Q: What is the target, and where does the binder sit on it?

A: It is a DUF4936 domain-containing protein from unclassified Betaproteobacteria, possibly just one domain of it. An 86-residue minibinder lays two helices against a helical stretch of its surface. All structures and outcomes here are computed predictions, with no experimental measurement behind them.

Q: These are the sequences.

Target: MNYYVYYKLDPQAVLVARSRINELFEKIQQQFGVQGRWMRRRDDPTTYMEVYEGVKDETAFEAVMATEGPAVAPNRRLERFVSA

Starting binder: SKEIREEMLKNNLDVLEEIYHDFKAMAESGKYSKEQLINIYEQLAQFVKEVKAKYKKVLEENPELLKQFRKVKRLFRKAKKLAENQ

Here is the predicted structure of the unmutated complex.
């Protein structure tokens, strides 16, 4: 499963998010073997996206994201995609 | 492994230096209240404490990373003063 997690961050919230994102990516890499990527929307620079591709254990991943994700950003949207 | 932990500490310290420069720009912009800047500073200072605790052994064994960590501490003392002077 491929996961795309996005949210809006005010400029002041970005500093806190930047301090926490690598810890989240380490946890995901350690538990699921997936390297996260952190991206900013080109046409709306208040919108950020985390990308996680090739996740096997969907139930466990979604539980970890619900528990650990809010440290990066509290109002998160999670989308699930498969290859077309 | 020791190499992976050193790389991770380096990344955290590099990020903290970048964060300091962004925080300084925010404080100097005049767009944020003293209360907002102090709140942000306190969250960042907590992260610095967590990095120190998590990587204590790496800091003790790697002089270059210890030097960088001491620089980060100096920068964040400046960040505190910037917030308090608003």
């Amino acid at each position: 499963m491929n996961y795309y997690v996005y949210y809006k961050l005010d400029p002041q919230a970005v500093l806190v998010a930047r301090s926490r994102i690598n810890e989240l990516f380490e946890k995901i890499q350690q538990q699921f073997g997936v390297q996260g990527r952190w991206m900013r929307r080109r046409d709306d620079p208040t919108t950020y996206m985390e990308v996680y591709e090739g996740v096997k254990d969907e139930t466990a991943f979604e539980a970890v994201m619900a528990t650990e994700g809010p440290a990066v950003a509290p109002n998160r949207r999670l989308e699930r995609f498969v290859s077309a | 492994s020791k190499e992976i932990r050193e790389e991770m500490l380096k990344n955290n310290l590099d990020v903290l230096e970048e964060i300091y420069h962004d925080f300084k720009a925010m404080a100097e912009s005049g767009k944020y209240s003293k209360e907002q800047l102090i709140n942000i500073y306190e969250q960042l200072a907590q992260f610095v404490k967590e990095v120190k605790a998590k990587y204590k052994k790496v800091l003790e064994e790697n002089p270059e990373l210890l030097k960088q960590f001491r620089k980060v501490k100096r920068l964040f003392r400046k960040a505190k003063k910037l917030a308090e002077n608003q």

What does the site offer?

A: The target presents Gln12, Leu15 and Val16 at one end, Arg18, Ser19 and Arg20 in the middle, and the acidic Glu23 and Glu26 at the other end. Mutations are all in the binder, and each mutant is built on and compared with the current lead, initially the starting design.

Q: What happens with Tyr32Ile and Phe47Leu together?

A: The pair is predicted to weaken binding, so the starting design stays. Originally, Tyr32 in the binder's loop rests on target Gln12, and Phe47 in helix 2 covers target Ser19 and Arg20. The mutant cannot be placed reliably on the target, so its contacts are unknown and neither mutation can be singled out.

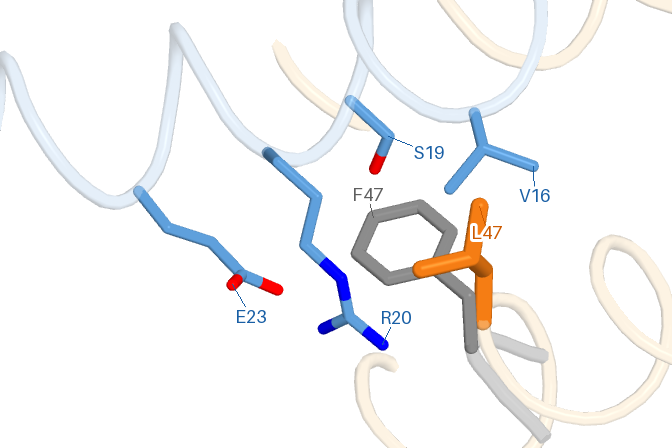
Phe47Leu near target Val16, Ser19, Arg20 and Glu23, with the old side chain gray, the new one orange and target residues blue. Dashes in these pictures mark polar contacts in a single prediction; some don't hold up in repeat predictions, and the text doesn't count them.

Q: What about Tyr32Thr with Val51Ile?

A: This combination is predicted to be helpful and becomes the current lead. Thr32 gives up the contact with target Gln12, while Ile51 in helix 2 grazes target Glu23, where valine had no stable contact. That glutamate also gains a hydrogen bond from binder Asn12 and packing from Phe47, and is no longer close to the like charge of binder Glu50. Better surroundings for Glu23 may explain the gain, though the two mutations cannot be separated.

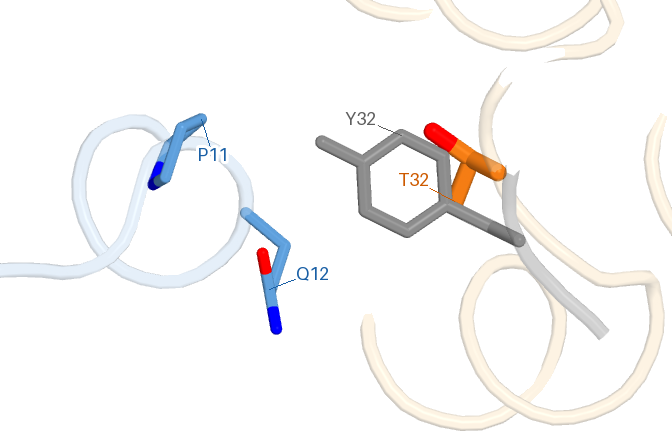
Tyr32Thr beside target Pro11 and Gln12.

Q: And Asn12Arg, in helix 1?

A: It is predicted to strengthen binding and is carried forward in the current lead. Asparagine made a hydrogen bond to target Glu23. Arginine forms salt bridges with both Glu23 and Glu26, lies against target Asn22 and hydrogen-bonds to its backbone. A long, positive side chain appears well suited to this acidic end. Binder Asn11 also picks up a hydrogen bond to Asn22.

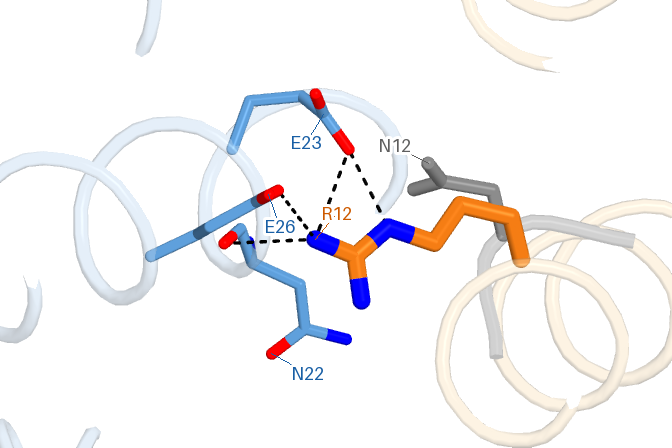
Asn12Arg with target Asn22, Glu23 and Glu26.

Q: How does Phe23Trp fare?

A: It is predicted to be harmful. Both rings lie against target Leu15 from helix 1, and binder Ile19 now touches that leucine too. The contacts do not explain the decline, though the larger ring may fit less comfortably.

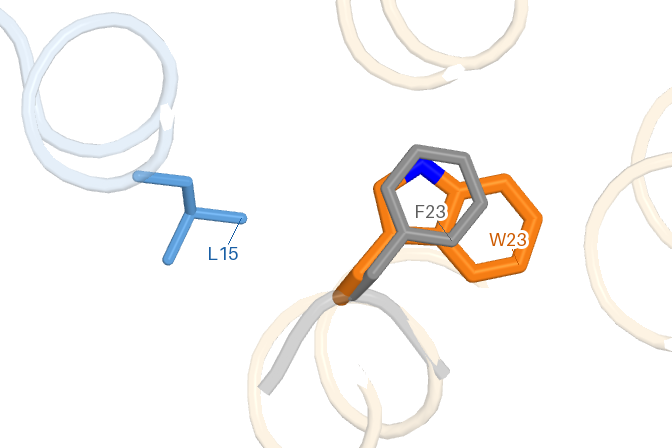
Phe23Trp next to target Leu15.

Q: What does Asn11Gly do?

A: It is predicted to be harmless, with about the same result as the current lead, which is retained. Glycine cannot make the hydrogen bond from this helix 1 position to target Asn22. That bond probably contributes little, as is common when water can take a polar partner's place.

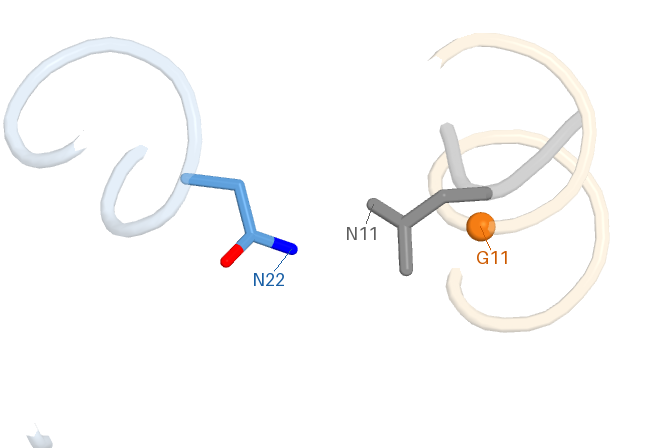
Asn11Gly near target Asn22.

Q: What if Asp22Ile is combined with Phe23Tyr?

A: Together they are predicted to weaken binding. Both helix 1 positions touch target Leu15 before and after, so the contacts give no clear cause. Isoleucine removes a negative charge near target Arg18, and tyrosine brings a polar hydroxyl toward a hydrophobic residue. Either could be responsible.

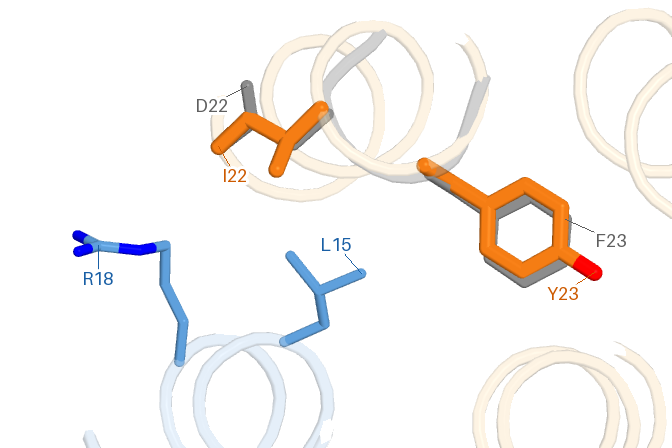
Asp22Ile and Phe23Tyr with target Leu15 and Arg18.

Q: What is the effect of Met8Val?

A: The prediction is that it weakens binding sharply. Met8, early in helix 1, lies against target Glu26, whereas valine hardly reaches it. Methionine's length probably matters for covering the glutamate's carbon chain, and branched valine is also less favorable in a helix.

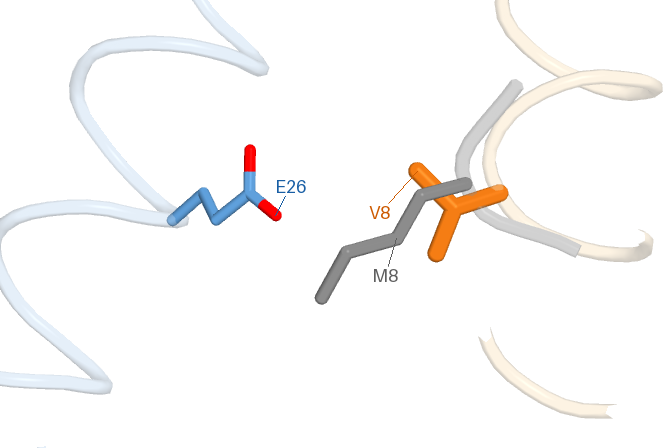
Met8Val beside target Glu26.

Q: And Ile19Ala?

A: This is predicted to be very harmful. Ile19 in helix 1 sits against target Arg18 and Ser19, while alanine only brushes Leu15. Binder Phe23 loses its contact with Leu15, and Arg12 its bond to the target backbone. New hydrogen bonds to target Gln12 apparently cannot make up for hollowing out the middle of the interface.

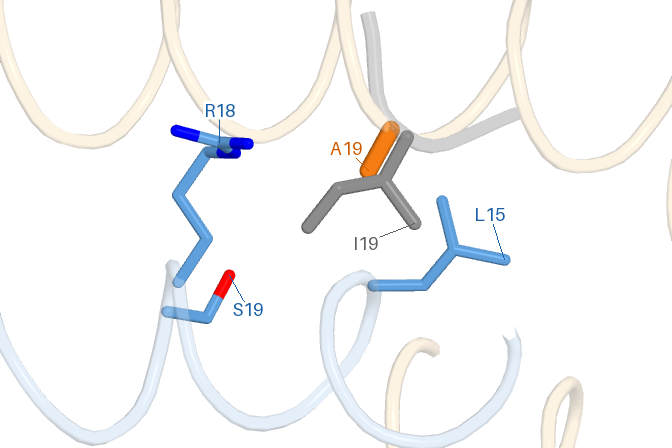
Ile19Ala among target Leu15, Arg18 and Ser19.

Q: How does Met26Trp compare?

A: Binding is predicted to weaken. Met26, late in helix 1, spans target Gln12 and Leu15, but tryptophan keeps only Gln12. A flexible chain may settle against the leucine in a way that a broad, rigid ring cannot.

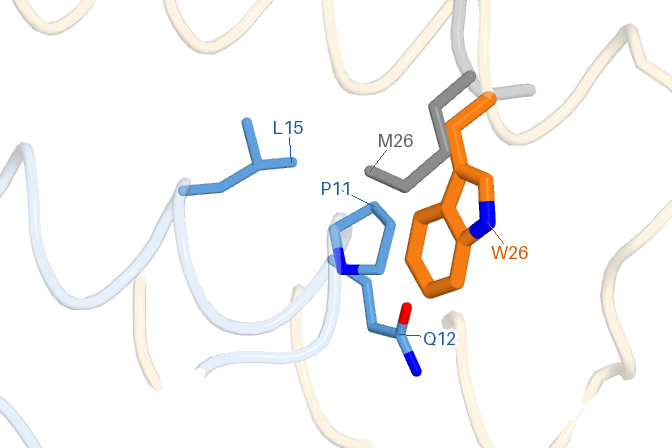
Met26Trp with target Pro11, Gln12 and Leu15.

Q: What about Phe47Leu with Lys54Ala?

A: This mutant is predicted to weaken binding greatly. Leu47 still meets target Ser19 and Arg20 but loses the ring's contact with Glu23. Farther along helix 2, Lys54 formed salt bridges with target Glu23 and Glu26, and alanine makes neither. Binder Arg12 also leaves target Asn22. The missing charge is a plausible cause, but this pair does not isolate it.

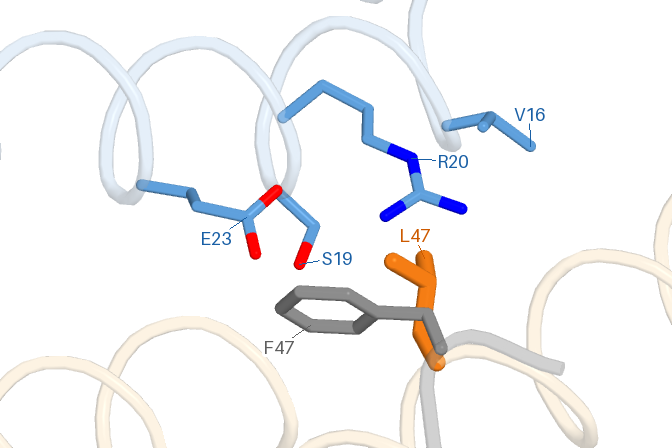
Phe47Leu facing target Val16, Ser19, Arg20 and Glu23.

Q: What comes of Ile19Met?

A: It is predicted to be severely harmful. Isoleucine packed against target Arg18 and Ser19, but with methionine no dependable arrangement of the complex emerges. Taken with the alanine result, this suggests that the position needs isoleucine's compact, branched bulk and that hydrophobicity alone is insufficient.

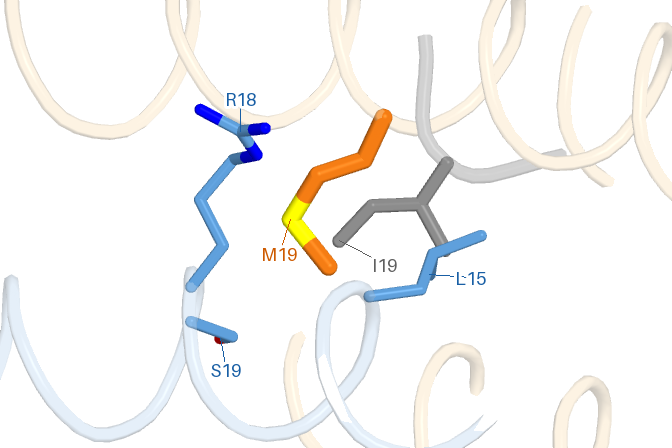
Ile19Met near target Leu15, Arg18 and Ser19.

Q: And Met26Glu?

A: Much weaker binding is predicted. The new glutamate just skims target Gln12 and abandons Leu15, both of which methionine covered. At the far end, binder Arg12 loses its salt bridge to target Glu23. A charge is probably a poor partner for the leucine, and as with tryptophan, losing that contact accompanies a decline.

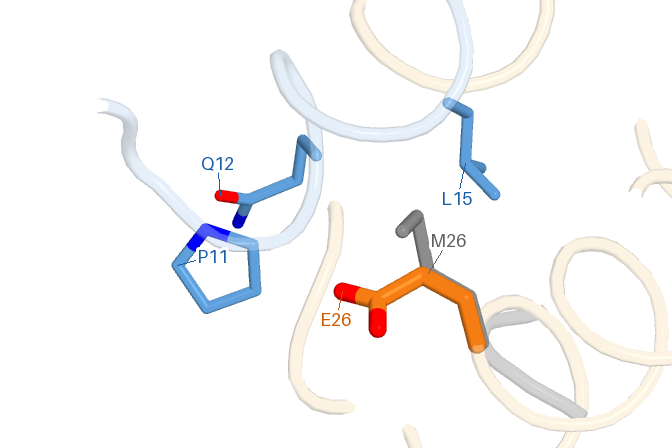
Met26Glu beside target Pro11, Gln12 and Leu15.

Q: How do Asp22Leu and Tyr55Phe do together?

A: They are predicted to be harmful. Leu22 touches target Leu15 as aspartate did, while Phe55 in helix 2 loses tyrosine's faint contact with target Glu26. Binder Lys54 no longer pairs with target Glu23, and Arg12 slips off target Asn22. Those losses may explain the result, but cannot be assigned to one mutation.

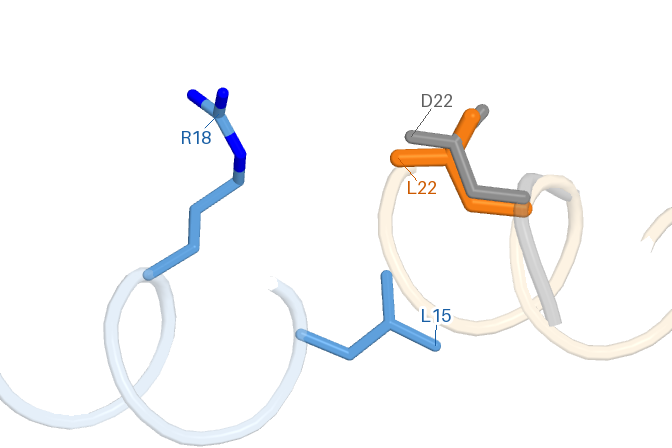
Asp22Leu with target Leu15 and Arg18.

Q: What does Lys54Ile do on its own?

A: It is predicted to weaken binding substantially. Isoleucine makes no lasting contact where lysine bridged target Glu23 and Glu26, and binder Arg12 again loses target Asn22. A hydrophobic side chain offers these acids no opposite charge, which likely accounts for the drop.

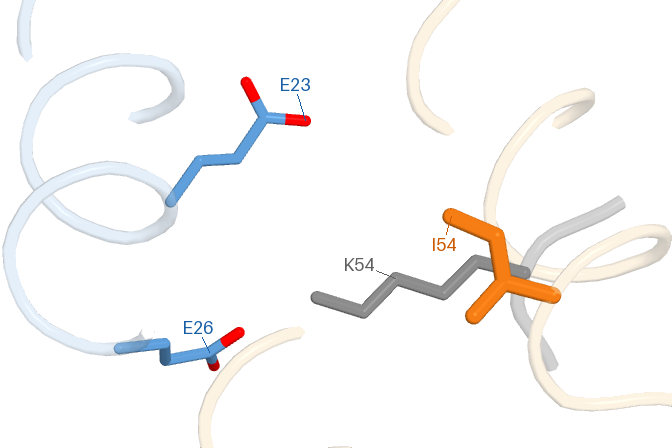
Lys54Ile facing target Glu23 and Glu26.

Q: And Lys54Gln?

A: Glutamine is also predicted to be very harmful. It makes only glancing contact with target Glu26, and both of lysine's salt bridges disappear. Binder Tyr55 gains a hydrogen bond to Glu26, but Glu50 now sits near the like charge of target Glu23. Polarity without positive charge seems inadequate here.

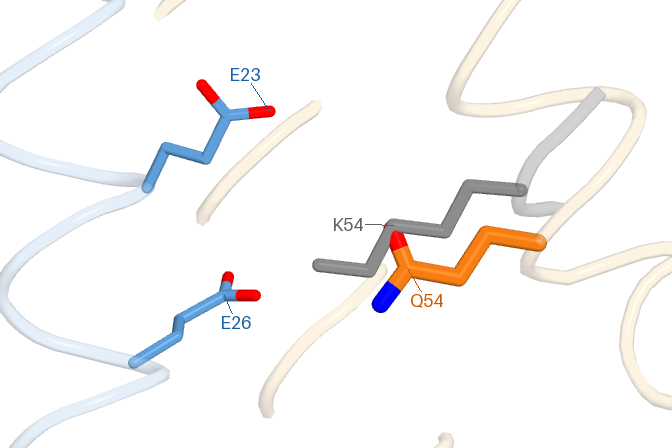
Lys54Gln near target Glu23 and Glu26.

Q: What happens when Met26Ser accompanies Lys54His?

A: The pair is predicted to weaken binding drastically. No trustworthy binding position is found, so the new contacts are unknown. Serine is much smaller than the methionine that covered target Gln12 and Leu15. Histidine is shorter than the lysine that paired with the target's glutamates, and mostly uncharged at neutral pH. Both mutations could contribute.

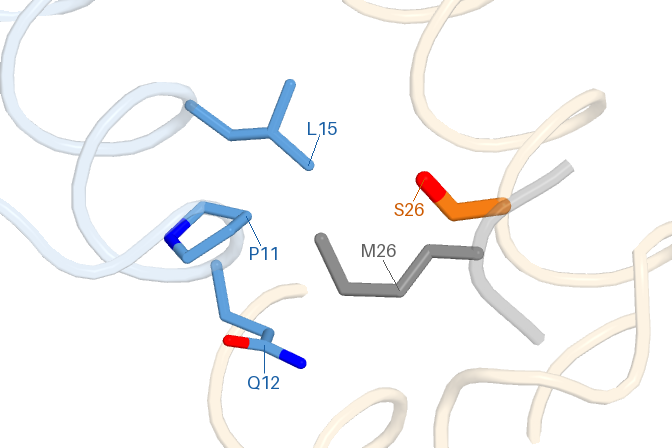
Met26Ser with target Pro11, Gln12 and Leu15.

Q: What about Ile40Phe?

A: It is predicted to be highly harmful. Ile40 in helix 2 rests against target Gln12, and with phenylalanine the complex cannot be modelled with confidence. The ring may be too large for the space, although there are no reliable contacts to confirm that.

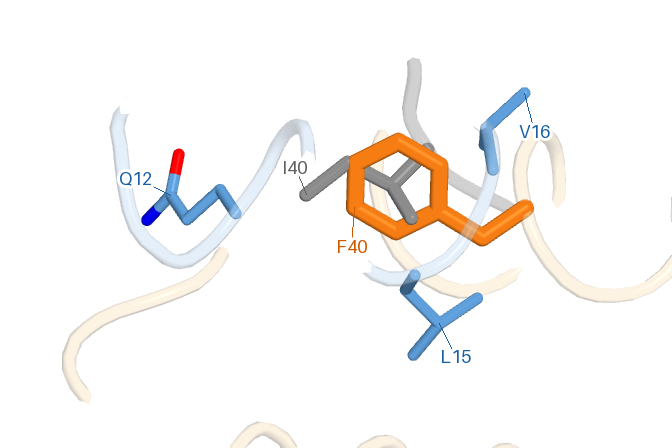
Ile40Phe near target Gln12, Leu15 and Val16.

Q: And Ile40Val?

A: Valine is predicted to strengthen binding, and this mutant becomes the current lead. Although one carbon smaller, it keeps target Gln12 and adds Leu15. Binder Met26 gains target Pro11, while binder Val15 loses target Arg18. Less bulk may let this end settle closer, which would also fit the phenylalanine result.

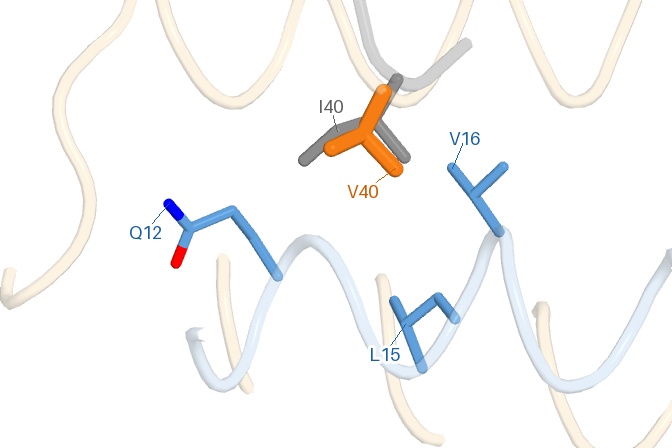
Ile40Val beside target Gln12, Leu15 and Val16.

Q: Which design comes out best overall?

A: The one carrying Asn12Arg, Tyr32Thr, Ile40Val and Val51Ile. It is predicted to bind far better than the starting design, with a confidently modelled interface.

Final binder: SKEIREEMLKNRLDVLEEIYHDFKAMAESGKTSKEQLINVYEQLAQFVKEIKAKYKKVLEENPELLKQFRKVKRLFRKAKKLAENQ

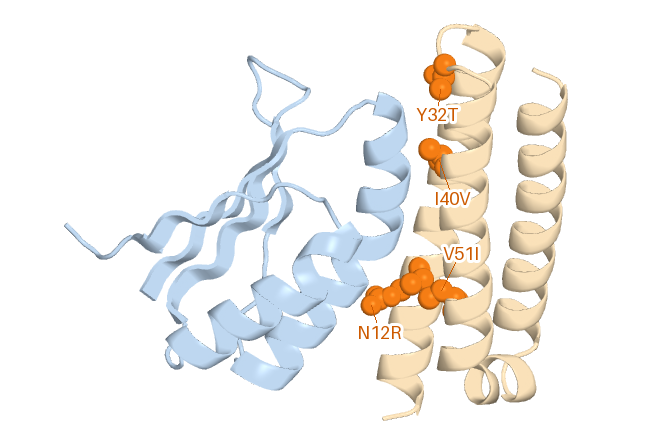
The final complex, with the target pale blue, the binder pale orange and side chains that differ from the start as orange spheres.

Q: What does this target want from a binder?

A: The predictions favor long, positive side chains at binder positions 12 and 54, pairing with target Glu23 and Glu26, with Met8 packed alongside. Around target Leu15 they favor closely sized hydrophobic residues: Phe23, flexible Met26 and small Val40. In the middle, branched Ile19 suits target Arg18 and Ser19.

Binder Phe47 covers target Ser19, Arg20 and Glu23, while binder Asp22 and Glu50 pair with target Arg18 and Arg20 respectively, though none of these three is mutated alone. Binder Asn11 appears dispensable.

The predictions argue against neutralizing position 54, shortening Met8, exchanging Ile19 for alanine or methionine, placing a negative charge at 26, or putting bulkier rings at 23, 26 or 40.